Scientist: The target is a DUF402 domain-containing protein, or possibly one domain of it. The site is mostly helical, with a short adjoining loop, and the binder is a 66-residue minibinder.

Target: MTDSTASFVPSYYLYYDSPVKVVGTPDGGARLWRLSADDGAWKERNDLFVDVVLAVGGDVFTIDVSRFVQEVEWYRARYLSGEGPIFALYETVDAIVAVAEGERRRLTPAEQAMVHGIRRKTFVMFEEELQRAGHPGADPTLARQPGDAQSGA

Starting binder: FYDPSIPVDPRKFGQYLARKLLERLAALSGGDEAIDDAVADAILDDMAYLTQVFLDHAEQERRRGQ

Structure prediction before any mutation:
Amino acid sequence: MTDSTASFVPSYYLYYDSPVKVVGTPDGGARLWRLSADDGAWKERNDLFVDVVLAVGGDVFTIDVSRFVQEVEWYRARYLSGEGPIFALYETVDAIVAVAEGERRRLTPAEQAMVHGIRRKTFVMFEEELQRAGHPGADPTLARQPGDAQSGA
Amino acid sequence: FYDPSIPVDPRKFGQYLARKLLERLAALSGGDEAIDDAVADAILDDMAYLTQVFLDHAEQERRRGQ
Repeated sequence: MTDSTASFVPSYYLYYDSPVKVVGTPDGGARLWRLSADDGAWKERNDLFVDVVLAVGGDVFTIDVSRFVQEVEWYRARYLSGEGPIFALYETVDAIVAVAEGERRRLTPAEQAMVHGIRRKTFVMFEEELQRAGHPGADPTLARQPGDAQSGA
Repeated sequence: FYDPSIPVDPRKFGQYLARKLLERLAALSGGDEAIDDAVADAILDDMAYLTQVFLDHAEQERRRGQ
């Protein structure tokens, strides 16, 4: 029914400082998921649909899926604390950044690639934990999205 | 590479892993070349042994923490 008008699914946003995704449903509808600072899980917030998709405010930015993965993990690292391997890897990213900041320089391209790679790994790990815990809206496959779709190798 | 003195506290392990990673990048960098995501993933996979040791140790501590 709405397949021809579903050009906005899937879509990814920064809504103020929080990541938001809008995903299609099997019946042709859409769901809006906002990342929670409380637990890093996805909360269904269809009440925000107009504000986000129609972008009536100045603090909504459409972003691609690759940047979305990075922003989600930055957000999780910023607002959550915990134990275990995901949080150790968040501390690894923080330490890389802290060295560059202490030297008053930007990350080199190699350092930036390392930060991005670590965040792809933590995204998959976190989303898989959400799925195992029964949290809806999780999708680990977003970290494998398509800047490289034909590589197969 | 396994080192039995590797910290199990996430913050200290993260600092240790970052130091090791930055040492490897410095050794490579006589150049300022960009590395793409595939090369980055390969380098992180080379460090996978340390990460797997940490994961295994953390899982053992969870089982023993009854």

Colleague: All structures and binding outcomes here are computed predictions, not measurements. Replacements are always in the binder, and the residues they touch belong to the target. The parent sequence means the best design so far.

Scientist: Take A18N with D37T. A18 rests against target T92 and A95, while D37 has no steady contact. Would this mutant bind better or worse than the parent sequence?

Colleague: Far worse, by prediction, with no reliable pose. Asparagine may be too large and polar there, but the two effects can't be separated.

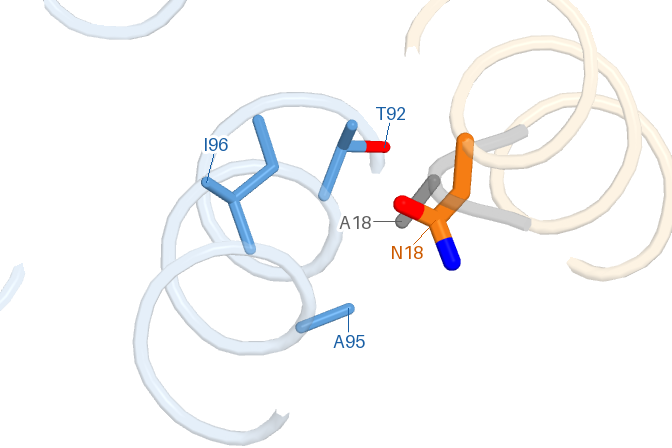
A18N by target T92, A95 and I96, with the old side chain gray, the new one orange and target residues blue. Each close-up shows one of several predicted models, with close polar atoms joined by dashes; some don't hold up in repeat predictions, and the text doesn't count them.

Scientist: R19 has no steady target contact. Is R19E worth synthesizing for tighter binding?

Colleague: No, it is predicted to bind worse. Its placement is uncertain, and the contacts don't explain why this charge reversal hurts.

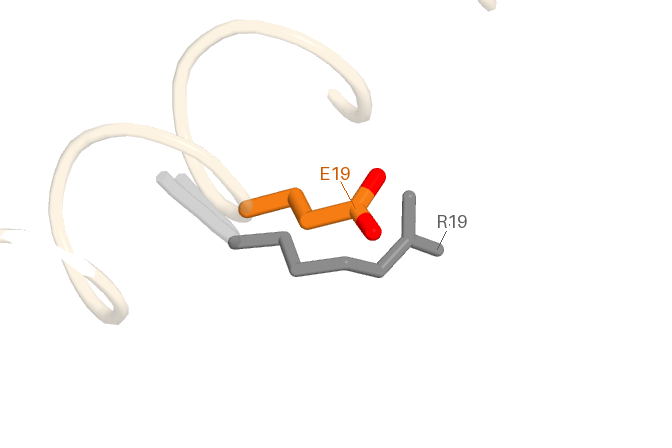
R19E, with no target residue close enough to draw.

Scientist: L22 packs against target V99 and E111. Is L22Y predicted to bind more strongly?

Colleague: No, more weakly, and without a dependable pose. Tyrosine's rigid ring may fit less well than leucine.

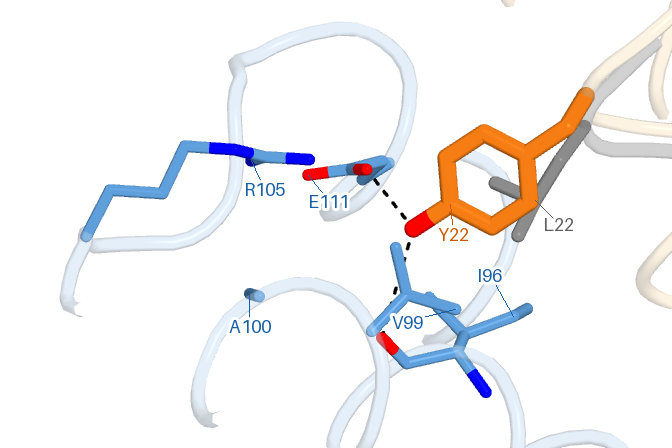
L22Y by target I96, V99, A100, R105 and E111.

Scientist: L21 grazes target I96 and M114. How does L21Q with D37A fare?

Colleague: Far worse in the prediction, with no clear docking position. Glutamine may disturb nonpolar packing, though D37A could contribute.

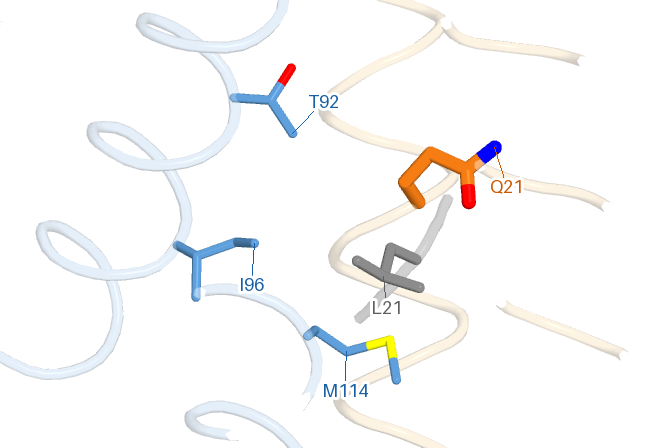
L21Q laid onto the earlier design's pose, by target T92, I96 and M114.

Scientist: D9, in a binder loop, makes no lasting contact. Does D9S raise, lower or preserve binding?

Colleague: It raises predicted binding and joins the parent sequence. Serine makes no lasting contact either, so the contacts leave the gain unexplained.

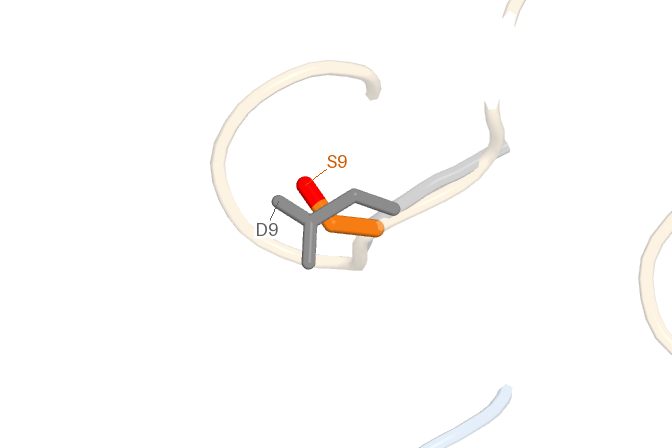
D9S, with no target residue close enough to draw.

Scientist: P10 lies against target E83, F87 and A88, and A40 against A113. How do P10K and A40Y together affect the favourability of binding?

Colleague: The computed favourability drops sharply, and no convincing pose emerges. Tyrosine may crowd the target helix, but neither replacement is isolated.

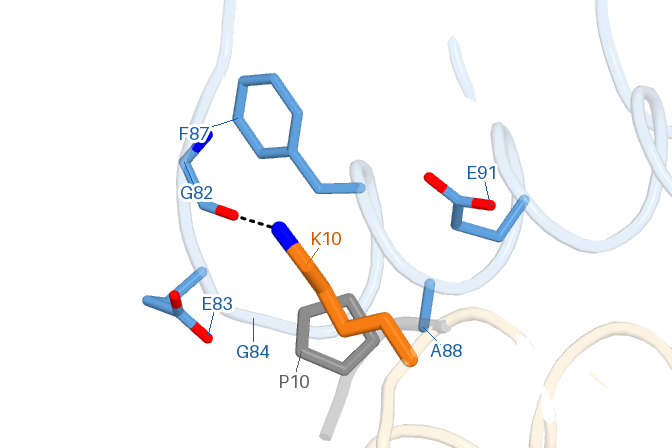
P10K by target G82, E83, G84, F87, A88 and E91.

Scientist: A18 touches target T92 and A95, and I35 touches A110 and A113. Would A18L with I35M bind better or worse?

Colleague: Much worse, as modelled, with no reliable pose. Both polar and nonpolar enlargements at 18 accompany losses, suggesting limited room, though each comes with another change.

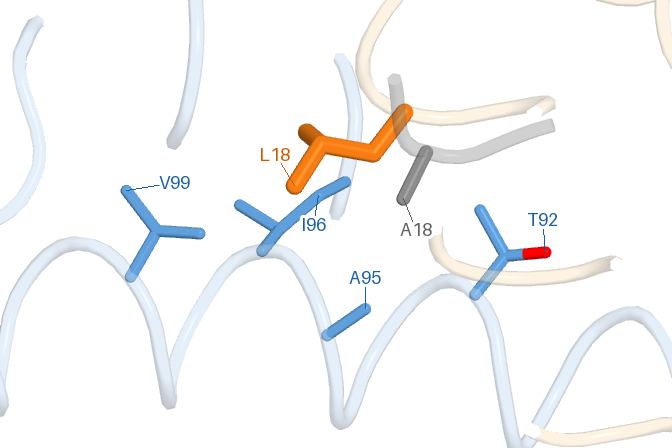
A18L by target T92, A95, I96 and V99.

Scientist: In the current parent sequence, D37 forms a salt bridge with target R120. Is D37W worth making along with P10L, at the proline beside E83, F87 and A88?

Colleague: No, predicted binding is far worse and the pose is unresolved. Tryptophan can't keep that salt bridge, which may be part of the cost.

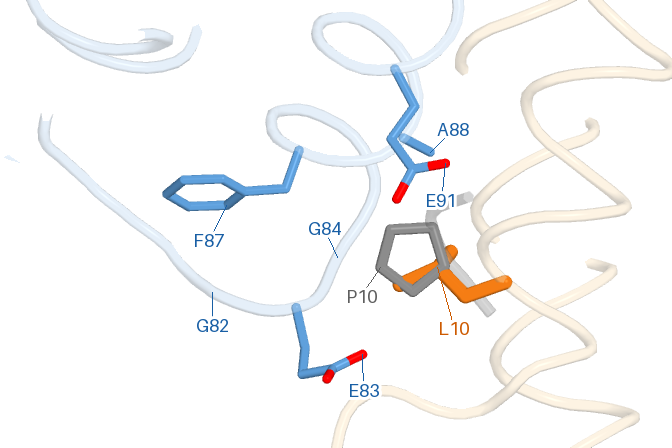
P10L by target G82, E83, G84, F87, A88 and E91.

Scientist: D32, in a loop, brushes target P109, and F54, in the third helix, brushes G84. Is D32L with F54V predicted to bind more strongly?

Colleague: No, more weakly. Neither new residue holds a steady contact, and losing such light touches hardly explains the result.

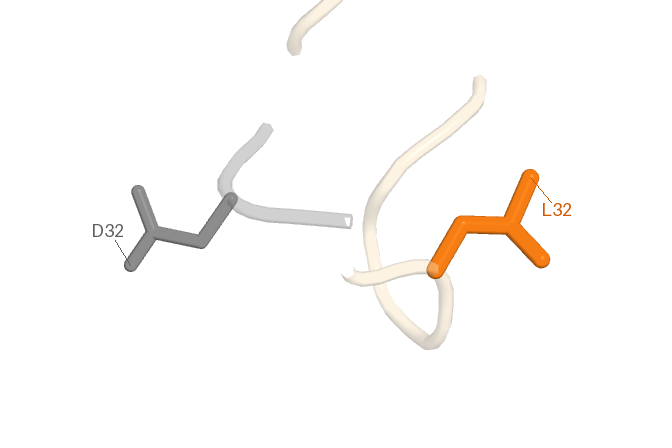
D32L, with the old binder laid onto the new pose and no target residue close enough to draw.

Scientist: How does P10R alone fare, replacing the proline against target E83, F87 and A88?

Colleague: It is predicted to fare worse. Yet arginine hydrogen-bonds to the G82 backbone, forms a salt bridge with E83 and still packs against F87 and A88. Those attractive contacts don't account for the loss.

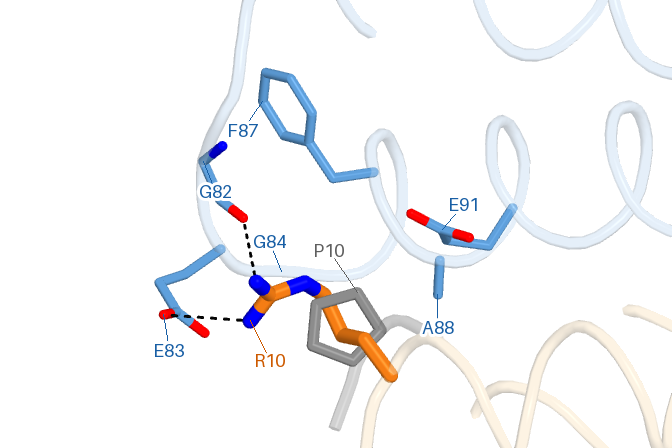
P10R by target G82, E83, G84, F87, A88 and E91.

Scientist: L22 meets target V99 and E111, and I35 meets A110 and A113. Does L22R with I35Y raise, lower or preserve binding?

Colleague: It greatly lowers predicted binding. Y35 keeps the same partners. R22 retains V99 and forms a salt bridge with E111, but sits near the target's positive R105. Repulsion may contribute, or, as with L22Y, the larger side chain may fit poorly.

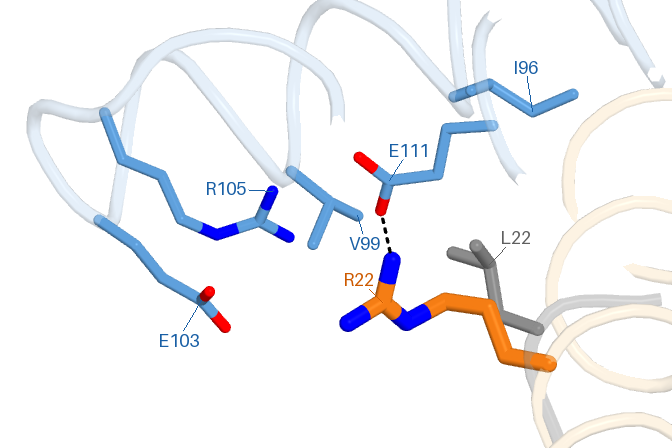
L22R by target I96, V99, E103, R105 and E111.

Scientist: R11 packs and forms a salt bridge with target E91, while L21 lightly touches T92, M114 and I118. What do R11H and L21F do to the favourability of binding?

Colleague: It falls steeply in the prediction, leaving no trustworthy pose. Mostly neutral histidine could lose the charge pairing, and phenylalanine could fit badly where leucine sits.

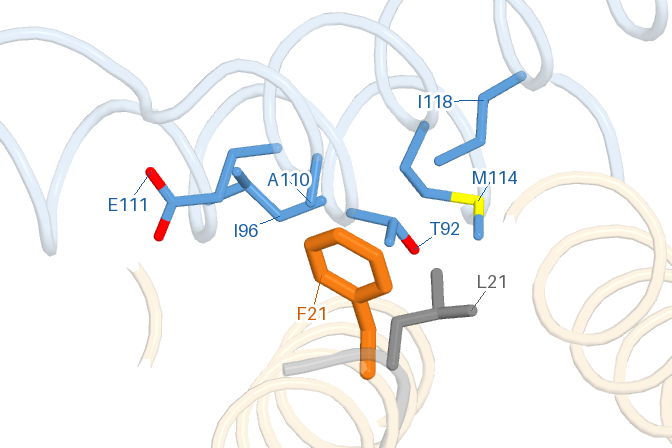
L21F by target T92, I96, A110, E111, M114 and I118.

Scientist: L17, in the first helix, packs against target T92, and P10 against E83, F87 and A88. Would P10K with L17F bind better or worse?

Colleague: Better, by prediction, so both enter the parent sequence. K10 hydrogen-bonds to the G82 backbone, forms a salt bridge with E83 and packs along F87, A88 and E91. F17 reaches L89 as well as T92, and binder A18 gains I96. The added nonpolar packing may matter, since P10R makes similar polar contacts yet loses, but neither replacement can take sole credit.

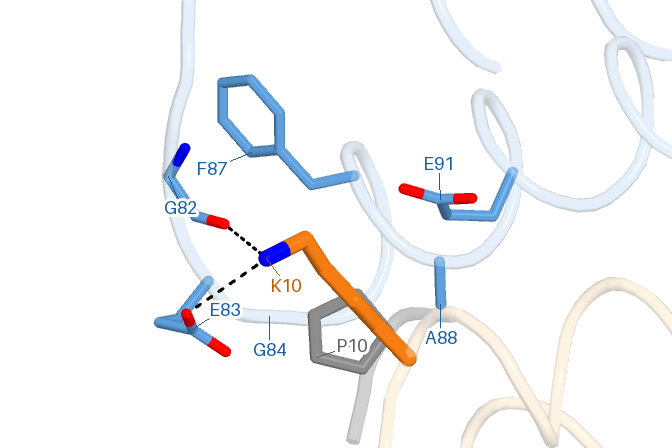
P10K by target G82, E83, G84, F87, A88 and E91.

Scientist: A40 just touches target A113 and M114. Is A40D worth synthesizing?

Colleague: No, it is expected to bind far worse, with no settled pose. Together with the A40Y mutant, this suggests a tight, nonpolar spot unsuited to charge or bulk.

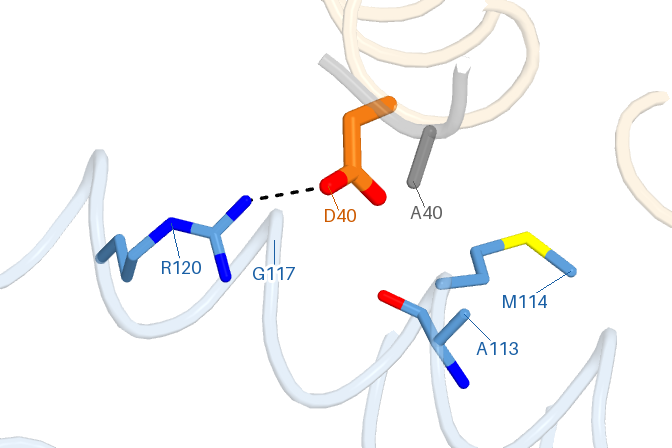
A40D by target A113, M114, G117 and R120.

Scientist: L25 packs against target A110, E111 and M114. Is L25F predicted to bind more strongly?

Colleague: No, far more weakly, and its position on the target is uncertain. Both residues are hydrophobic, so shape or size is the likelier problem.

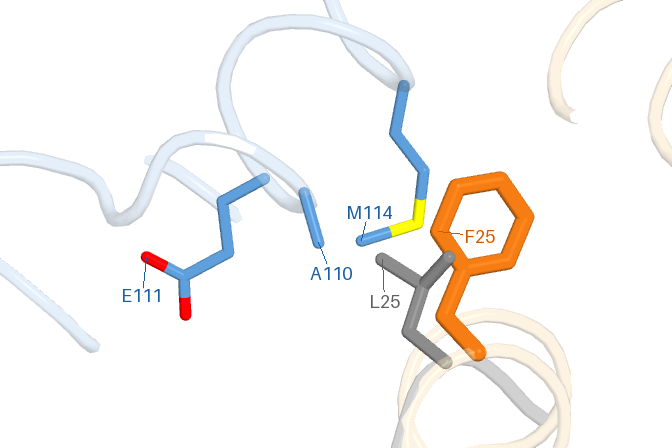
L25F by target A110, E111 and M114.

Scientist: D36, in the second helix, has no steady contact. How does D36Y fare?

Colleague: Far better in the prediction, and it is kept. Tyrosine packs against target P109, A110 and A113, probably covering a nonpolar patch that aspartate leaves unused. Elsewhere, binder F1 gains P85 and L89, and Y2 gains G84, while A18 loses A95, L22 loses V99 and L25 loses E111.

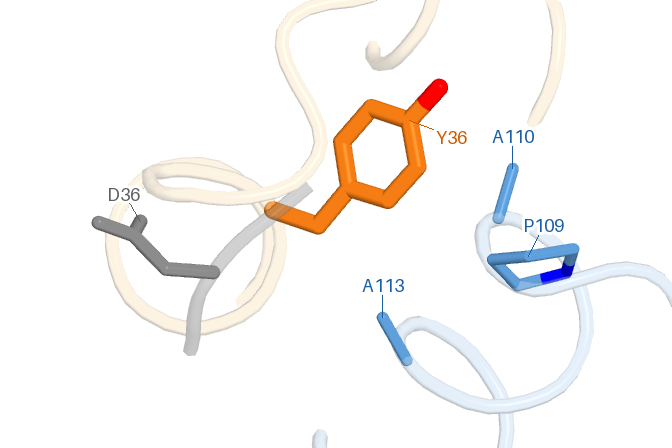
D36Y by target P109, A110 and A113.

Scientist: Which design is best overall?

Colleague: The one carrying D9S, P10K, L17F and D36Y. It has a confidently modelled interface and is predicted to bind far better than the start.

Final binder: FYDPSIPVSKRKFGQYFARKLLERLAALSGGDEAIYDAVADAILDDMAYLTQVFLDHAEQERRRGQ

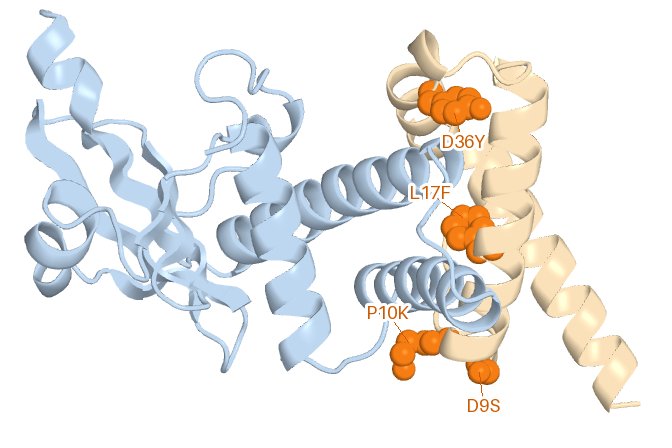
The final complex, with the target pale blue, the binder pale orange and side chains that differ from the start as orange spheres.

Scientist: So what does this target want from a binder?

Colleague: The predictions favor broad nonpolar packing with a few charge pairs. Binder L21, L22, L25, A40 and L44 gather around target M114, and Y36 covers P109, A110 and A113. Aromatic F1, Y2, F13 and F17 line the stretch from target G84 to T92. Binder K10, favored in combination with F17, pairs with target E83, and binder D41 pairs with target R120. Serine is preferred to aspartate at binder position 9.

They favor keeping alanine at 18 and 40 and leucine at 21, 22 and 25, though the evidence at 18 and 21 comes only from paired replacements. Avoid charge at 40, aromatic rings at 22 and 25, and glutamate at 19, and don't assume that a new salt bridge means tighter predicted binding.